Editing a nanobody against a TrmB-domain protein

The target was the transcription regulator TrmB N-terminal domain-containing protein from Candidatus Diapherotrites, possibly a single domain of it: MNSSTLSQKEQDIFALILESWPTSAVEIAEHFGEDLSSRESKKKASTKYSYYLQKLVEKHLLMSKRVGNALIVWPVRAEKLRTIHNILENEVQ

The starting binder was a 122-residue nanobody: EVQLQASGGGFVQPGGSLRLSCAASGATSNTVFMGWFRQAPGKEREFVSAISARRPDRHYYADSVKGRFTISRDNSKNTVYLQMNSLRAEDTATYYCAWLVLGSSGDLYGYWGQGTQVTVSS

Modelled complex:
Amino acid sequence: MNSSTLSQKEQDIFALILESWPTSAVEIAEHFGEDLSSRESKKKASTKYSYYLQKLVEKHLLMSKRVGNALIVWPVRAEKLRTIHNILENEVQ
Amino acid sequence: EVQLQASGGGFVQPGGSLRLSCAASGATSNTVFMGWFRQAPGKEREFVSAISARRPDRHYYADSVKGRFTISRDNSKNTVYLQMNSLRAEDTATYYCAWLVLGSSGDLYGYWGQGTQVTVSS
Repeated sequence: MNSSTLSQKEQDIFALILESWPTSAVEIAEHFGEDLSSRESKKKASTKYSYYLQKLVEKHLLMSKRVGNALIVWPVRAEKLRTIHNILENEVQ
Repeated sequence: EVQLQASGGGFVQPGGSLRLSCAASGATSNTVFMGWFRQAPGKEREFVSAISARRPDRHYYADSVKGRFTISRDNSKNTVYLQMNSLRAEDTATYYCAWLVLGSSGDLYGYWGQGTQVTVSS
């Protein structure tokens, strides 16, 4: 079947989320060094990264929930892979 | 593709220390976690420790080794260490390093080293 190949940016963002979830578009933007010094630059960065988060949700790699004004994301299997050893064991076994 | 070389095992008396090393080569850019597992004869492989690739302050330990073992990595980020202190007979096992790598489709892949033997005996 056709693979849902991720762009390199999508891969970078998803890898970051796998290592530190739950998270938001603004926190991800901060990691990638976006300008967050003003309300306008923060909104611009949030919109940019929300686009990538939406793509990952559409590909069934992330779950999302709105908490107040923030869109919070986490990996689809987060509840079953709560600890690092579950993640490593599942990928080996 | 990632290739791993583990080293630093050996024979040590109870209460002693050893430092394991795991050097990675190949396509490591999409690594998510790096860690250690161990397997004693007749037992199932068990998790020992792991460290995040992008957040190295995030490190994880099995309860049986907390306070005695410390995971770390070098500045080049392609070598991971396990400092094992206050060793006990129950720590005797083959120790395997493992890299968890994200594939281009979103799948996760585990890569393993050959293992290095740690024997703790009086």

Residues are numbered sequentially along each chain, not by an antibody scheme. Every structure and every verdict on binding here came from prediction, not measurement.

The site was mostly helical. One target stretch, from Gln11 to Ser20, met the binder's three variable loops (CDR1, CDR2 and CDR3), with CDR2 gathered around the target's acidic Glu19. Another, from Ile84 to Val92, offered hydrophobic side chains to both the loops and the framework. Each round started from the best design so far.

Round 1. Carrying Leu100→Gly in CDR3, the nanobody was predicted to be a weaker binder than the starting design. The leucine had rested against the target's Ile87, Leu88 and Glu91, whereas glycine only grazed Leu88. Binder Leu108 picked up a contact with target Ile87, but this apparently did not replace the lost hydrophobic cover. The edit was dropped.

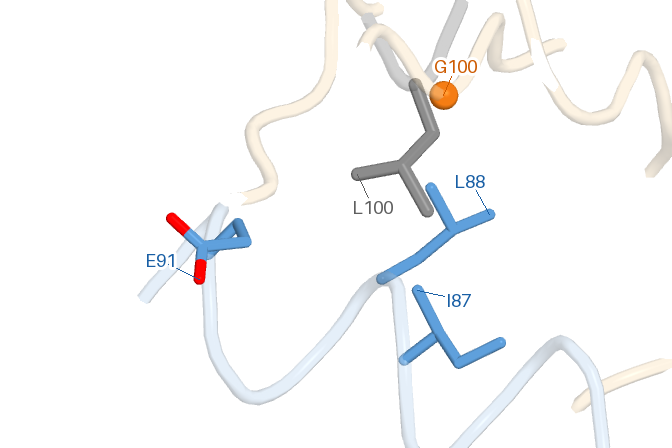
Leu100→Gly beside target Ile87, Leu88 and Glu91, with the old side chain gray, the new one orange and the target's residues blue. Here and below, any dashes link polar atoms that lie close in one sampled model; the text follows the consensus of the predictions, so the two can differ.

Round 2. The Tyr109→Lys variant's predicted affinity stayed about level with that of the starting design. Either side chain at this CDR3 position only brushed the target's Glu91. Lysine can pair with glutamate, but no salt bridge appeared, and the starting design was retained.

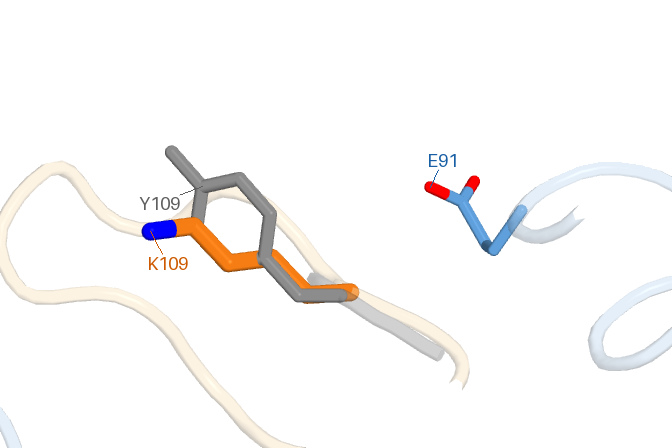
Tyr109→Lys near target Glu91.

Round 3. For the variant combining Leu100→Ala, Leu102→Val, Asp107→Arg and Tyr109→Lys, all in CDR3, the computed strength of binding grew. Arg107 formed a salt bridge with target Glu91, where the like-charged aspartate had made no stable contact. Val102 still lay against the target's Gln11, Phe14 and Ala15, though no longer Leu18, and Ala100 only skimmed target Ile87 and Leu88. Among other shifts, binder Ser29 gained a hydrogen bond to target Asp12. The new charge pair may have helped, but no edit could be credited alone. All four were carried forward.

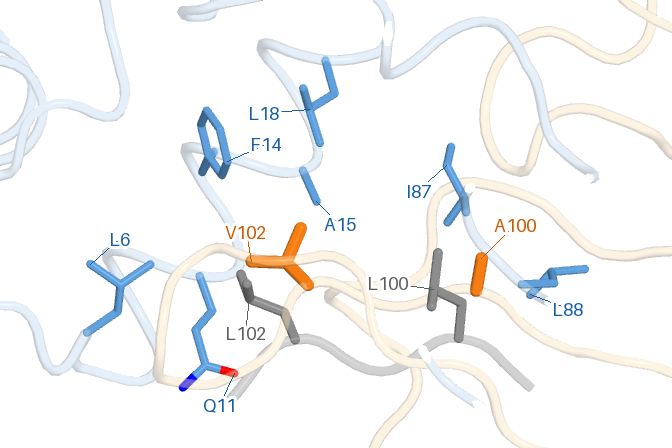
Leu102→Val and Leu100→Ala among target residues including Gln11, Phe14, Ala15, Ile87 and Leu88.

Round 4. With Phe33→Asn in CDR1, Ser52→Val and Ala53→Gln in CDR2, and Ser104→Gly in CDR3, the interface was predicted to bind far worse than in the best design so far. The variant could not be placed reliably on the target. Previously, Phe33 had leaned on target Ile84, Ser52 and the Ala53 backbone had hydrogen-bonded to target Glu19, and Ser104 had paired backbones with target Leu6. Valine lacks serine's hydroxyl, but any of these edits could have contributed, and none was kept.

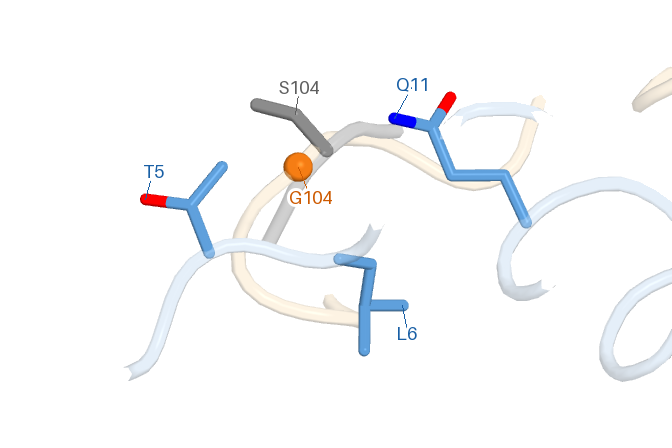
Ser104→Gly with target Thr5, Leu6 and Gln11.

Round 5. The Gly106→Ala variant's affinity was estimated to be lower than that of the best design so far. This CDR3 glycine had sat lightly beside the target's Leu6, Phe14 and Leu61, and alanine pressed more closely on Leu6 and Leu61. Closer contact did not help, perhaps because the loop needed glycine's small size or backbone freedom. Glycine stayed.

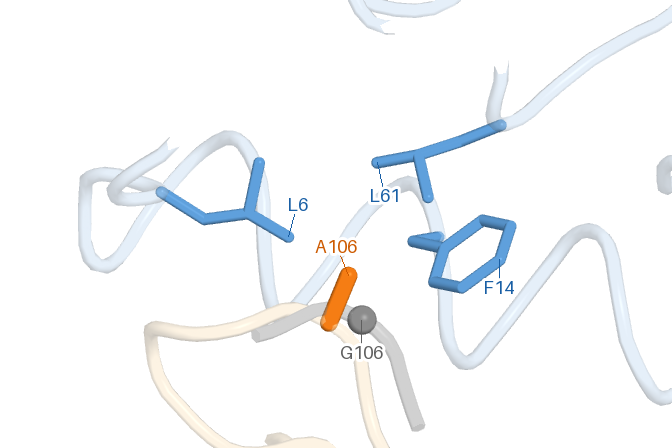
Gly106→Ala beside target Leu6, Phe14 and Leu61.

Round 6. When Val102→Ala was put into CDR3, predicted affinity fell sharply. Valine had nestled against the target's Gln11, Phe14 and Ala15, while the alanine variant yielded no trustworthy bound structure. A lone methyl group was probably too little to fill this largely hydrophobic spot, and valine was retained.

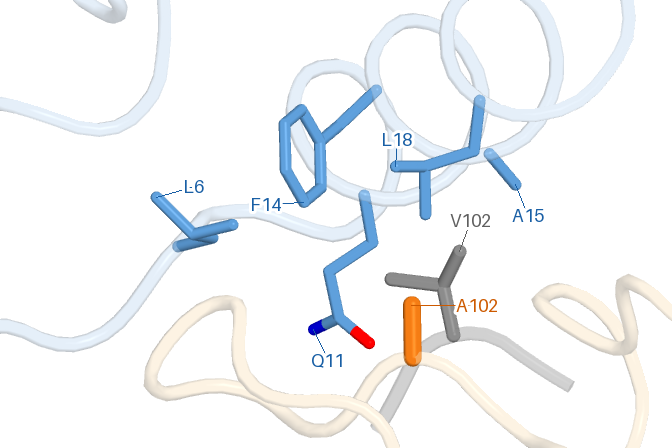
Val102→Ala with target Leu6, Gln11, Phe14, Ala15 and Leu18.

Round 7. Carrying Asn30→Ala in CDR1, the nanobody was predicted to be a stronger binder than the best design so far. Alanine gave up asparagine's hydrogen bond to target Gln11 but stayed against that residue, and the binder's neighbouring Ser29 gained a hydrogen bond to target Gln8. The smaller side chain may have let the loop settle more comfortably along the helix. The edit was carried forward.

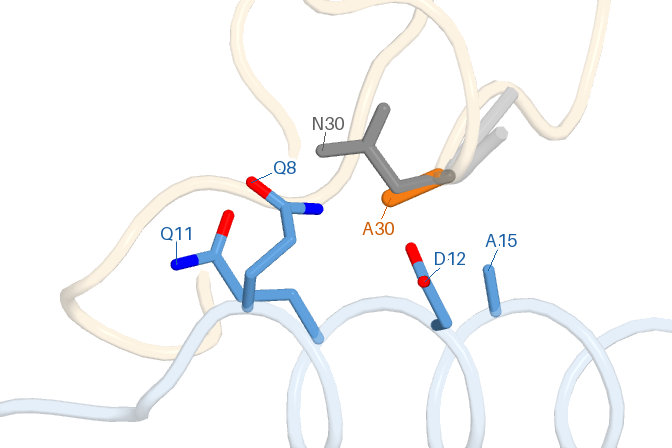
Asn30→Ala near target Gln8, Gln11, Asp12 and Ala15.

Round 8. The Gly106→Met variant's modelled affinity sank far below that of the best design so far. Where glycine had made only glancing contacts, methionine reached the target's Ser4, Lys59 and Leu61. Together with round 5, this suggested that bulk at this point in CDR3 cost more than its contacts returned. The edit was discarded.

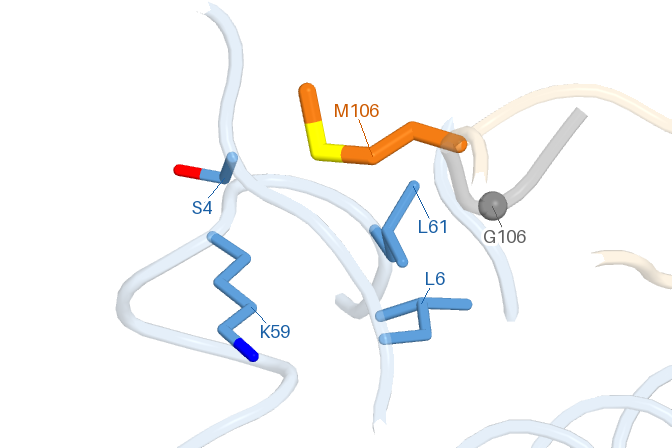
Gly106→Met with target Ser4, Leu6, Lys59 and Leu61.

Round 9. For the variant with Trp99→Leu, Val102→Tyr, Gly106→Ile and Leu108→His, all in CDR3, the expected strength of binding shrank greatly. No dependable binding arrangement emerged. Beforehand, Trp99 had grazed target Leu88, Val102 had sat against the helix around target Phe14, and Leu108 had touched target Leu18 and Ile87. Crowding at binder positions 102 and 106, or added polarity at 108, could have been responsible. All four edits were dropped.

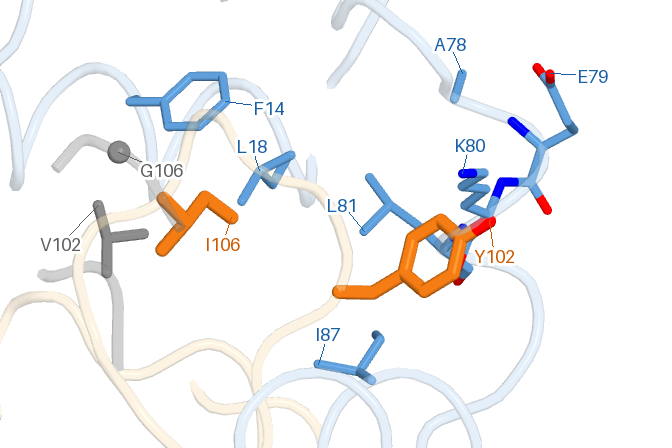
Val102→Tyr and Gly106→Ile, with the variant laid onto the earlier design's pose, near target residues including Phe14, Leu18, Leu81 and Ile87.

Round 10. With Phe33→Val in CDR1, the interface was predicted to bind better. Phenylalanine had contacted the target's Ile84 and Ile87, and valine kept these while adding Leu88. The binder's framework residues Phe37 and Phe47 gained contact with target Glu89, while releasing His85 and Ile84 respectively. A compact, branched side chain seemed to fit this aliphatic helix face better than a ring did. The variant became the best design so far.

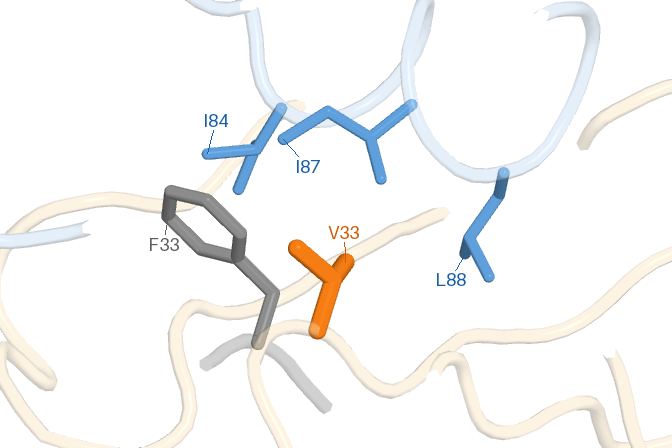
Phe33→Val beside target Ile84, Ile87 and Leu88.

Round 11. With Ala30→Asn and Val33→Tyr in CDR1, plus Arg107→Asp and Gly110→Lys in CDR3, affinity was estimated to be lower than that of the best design so far. Asn30 regained its hydrogen bond to target Gln11, and Lys110 made one to the backbone of target Leu88. However, Tyr33 lost target Ile87, and Asp107 lacked the contact that arginine by now made with target Gln93. Binder Leu108 also lost its backbone bond to Gln93. The losses apparently outweighed the new bonds, and the set was dropped.

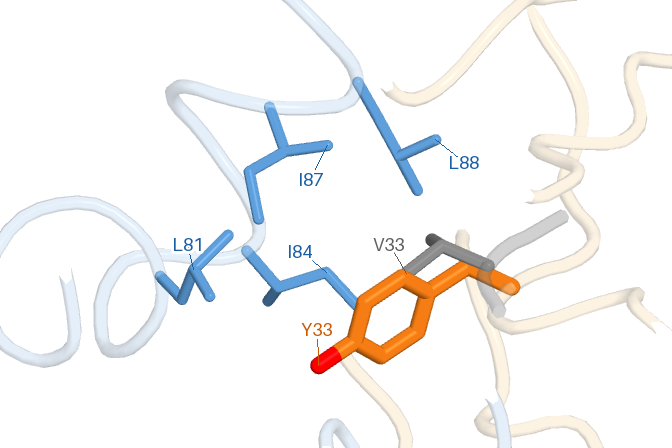
Val33→Tyr with target Leu81, Ile84, Ile87 and Leu88.

Round 12. When Ser29→Trp, Ala50→Val, Ser104→Pro and Gly110→Thr went in together, computed affinity fell. In CDR1, Trp29 exchanged serine's hydrogen bonds to target Gln8 and Asp12 for packing against Gln8 and a bond to Gln11. In CDR2, Val50 extended its reach from target Ile84 to His85 and Leu88. In CDR3, Pro104 preserved the backbone bond to target Leu6, and Thr110 made only faint contact. Losing the Ser29 bonds was one plausible cause among several. None of the edits was kept.

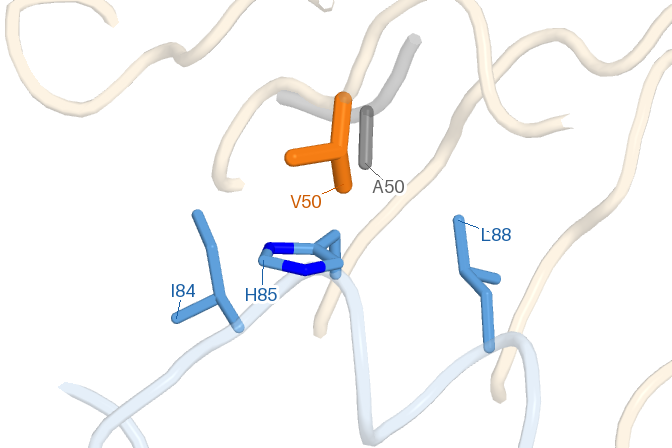
Ala50→Val beside target Ile84, His85 and Leu88.

Round 13. Carrying Gly35→Asp, Ala53→Leu, His59→Asn and Ser105→Asn, the nanobody was expected to be a much weaker binder. Asp35 in CDR1 hydrogen-bonded to target His85 but also set a charge against the hydrophobic Leu88, while binder Val33 lost its hold on target Ile87 and Leu88. Leu53 no longer made the backbone bond to target Glu19. Binder positions 59 and 105 had little or no contact either way. Disturbing both parts of the site probably explained the result, and the set was discarded.

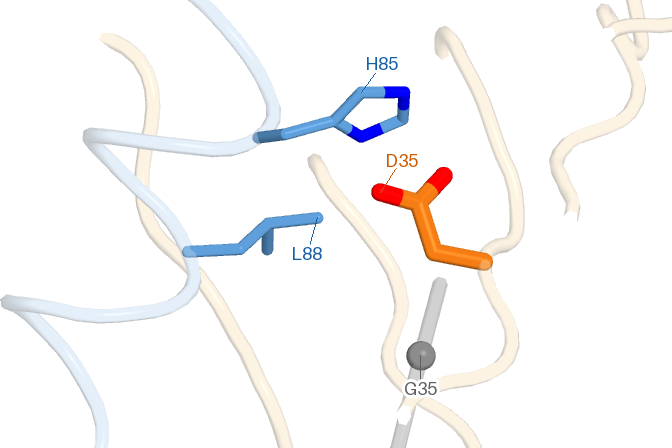
Gly35→Asp near target His85 and Leu88.

Round 14. With Gly106→Met, now in the design containing Val33, predicted affinity sank far below that of the best design so far. Methionine spread across the target's Ser4, Thr5, Leu6, Lys59 and Leu61, but binder Arg107 and Leu108 lost their contacts with the target's end, at Val92 and Gln93. Making room for it seemed to displace the adjoining part of CDR3. Glycine again stayed.

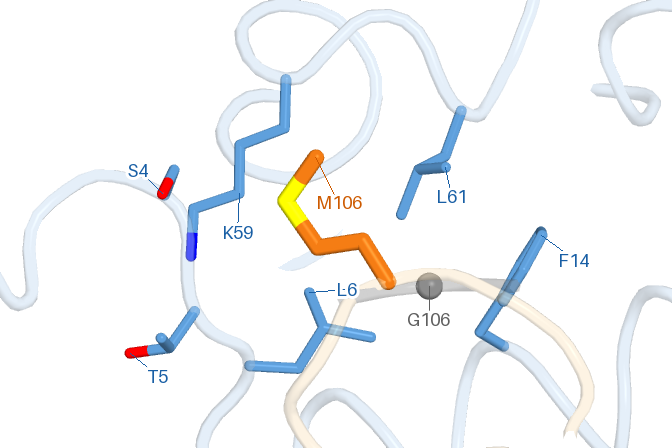
Gly106→Met among target Ser4, Thr5, Leu6, Phe14, Lys59 and Leu61.

Round 15. For the variant with Ile51→Leu in CDR2 and Ser105→Leu, Gly106→Met and Arg107→Gln in CDR3, the modelled strength of binding shrank greatly. Leu51 and Leu105 hardly met the target, Met106 lay against target Leu6, Lys59 and Leu61, and Gln107 lost arginine's contact with target Gln93. The target's Glu19 also lost its bond to binder Ala53 and its salt bridge with binder Arg54. Round 14 suggested that methionine alone could account for such a drop, so the other edits could not be judged. None was retained.

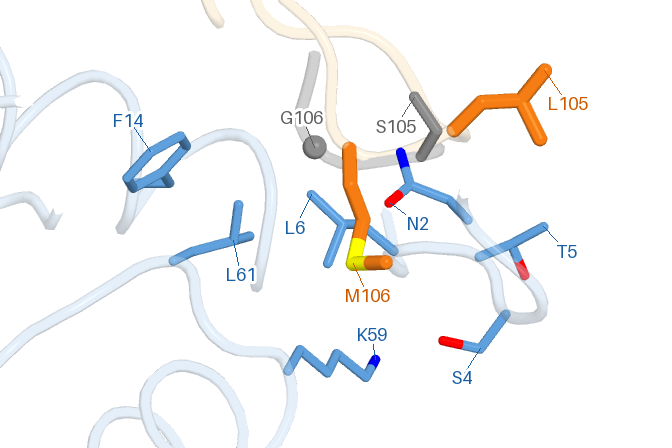
Gly106→Met and Ser105→Leu with target residues including Thr5, Leu6, Lys59 and Leu61.

Round 16. With Ser29→Gly in CDR1, the interface was predicted to bind far worse. Removing the serine side chain removed the hydrogen bonds to target Gln8 and Asp12. Binder Arg54 gained a salt bridge with Asp12, while the backbones of binder Ala53 and Arg54 let go of target Glu19. The serine therefore seemed to help position more than its own loop, and it was kept.

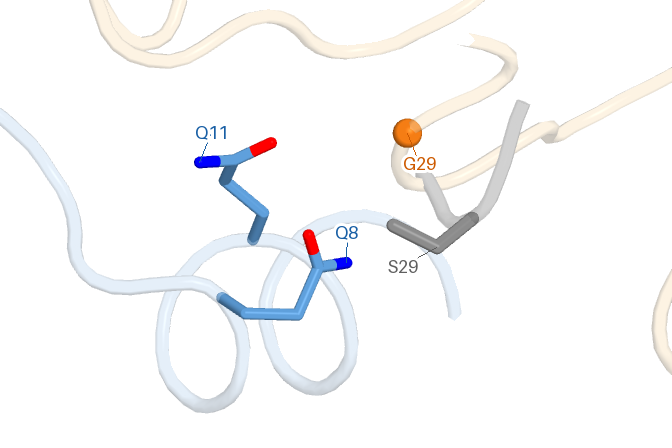
Ser29→Gly, with the old binder laid onto the new pose, beside target Gln8 and Gln11.

Round 17. The Thr31→Asp variant's affinity was estimated to be close to that of the best design so far. Both side chains at this CDR1 position only skirted the target's Ala15 and Glu19, probably too loosely for the added negative charge to matter. Binder Tyr60 gained a contact with target Ile84 without evident benefit, and the edit was not adopted.

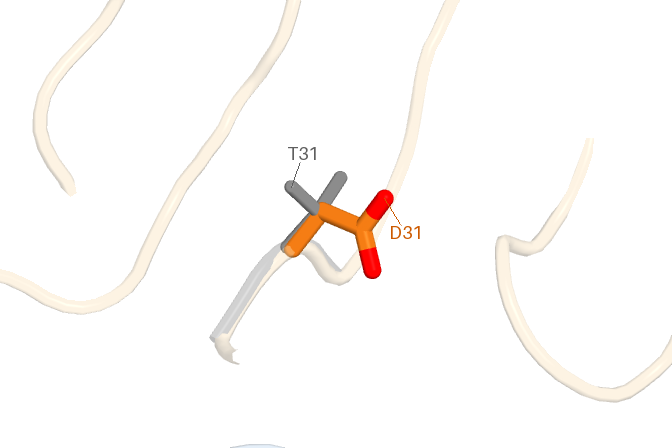
Thr31→Asp, with no target residue close enough to be drawn.

Round 18. When Val33→Lys, Arg58→Asn, Gly103→Met and Gly106→Met were introduced, predicted affinity fell. The binder shifted on the target, and Lys33 formed a salt bridge with target Glu19 while leaving Ile87 and Leu88. In CDR2, Asn58 lost arginine's hydrogen bond to the backbone of target Arg82. In CDR3, Met103 made little contact, and Met106 again reached the target's N-terminal segment, Lys59 and Leu61. The contacts did not establish why the decline was milder than with Gly106→Met alone. The set was dropped.

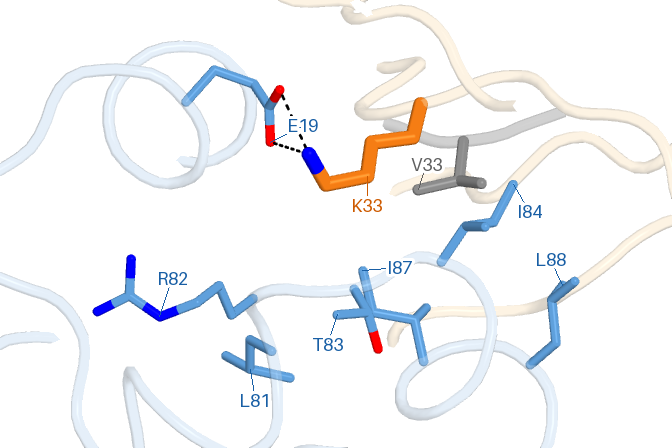
Val33→Lys with target residues including Glu19, Thr83, Ile84, Ile87 and Leu88.

The overall best design came from round 10 and carried Asn30→Ala, Phe33→Val, Leu100→Ala, Leu102→Val, Asp107→Arg and Tyr109→Lys. It was predicted to bind far better than the starting design, with a confidently modelled interface.

Its sequence was: EVQLQASGGGFVQPGGSLRLSCAASGATSATVVMGWFRQAPGKEREFVSAISARRPDRHYYADSVKGRFTISRDNSKNTVYLQMNSLRAEDTATYYCAWAVVGSSGRLKGYWGQGTQVTVSS

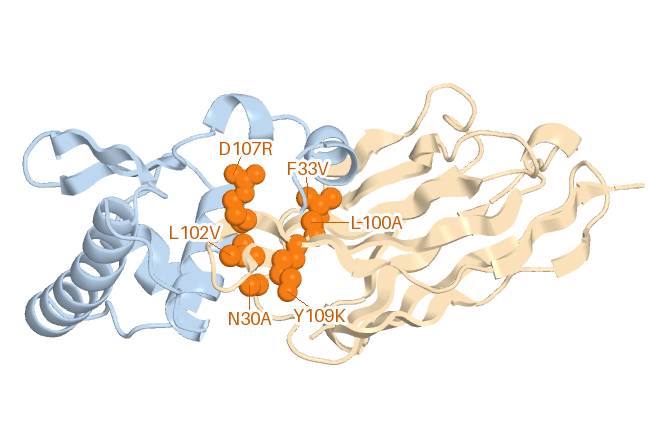
The whole final complex, with the target pale blue, the binder pale orange and the side chains that differ from the start as orange spheres.

Against this target, the predictions favored compact hydrophobic side chains on the helices. Binder Val33 suited the target's Ile84, Ile87 and Leu88, with binder Phe37, Phe47, Ala50 and Tyr60 covering more of that helix. Binder Val102 suited the target's Gln11, Phe14 and Ala15, where alanine appeared too small. At binder position 30, alanine was preferred to asparagine despite the lost hydrogen bond.

They also favored keeping the polar contacts around those patches. The clearest case was the small hydroxyl side chain of binder Ser29, bonded to target Gln8 and Asp12. The best design also held target Glu19 through binder Ser52, Ala53, Arg54 and Arg55, paired the backbones of binder Ser104 and Leu108 with target Leu6 and Gln93, and rested binder Arg107 against Gln93, although none of these positions was edited alone.

The predictions argued against replacing binder Gly106, since every variant that did so fared worse, and against trimming binder position 29 or 100 to glycine. Polar or charged residues at binder positions 33 and 35 also looked unfavorable, though they appeared only alongside other edits. Overall, the predictions favored side chains that fitted the site while leaving its existing anchors in place.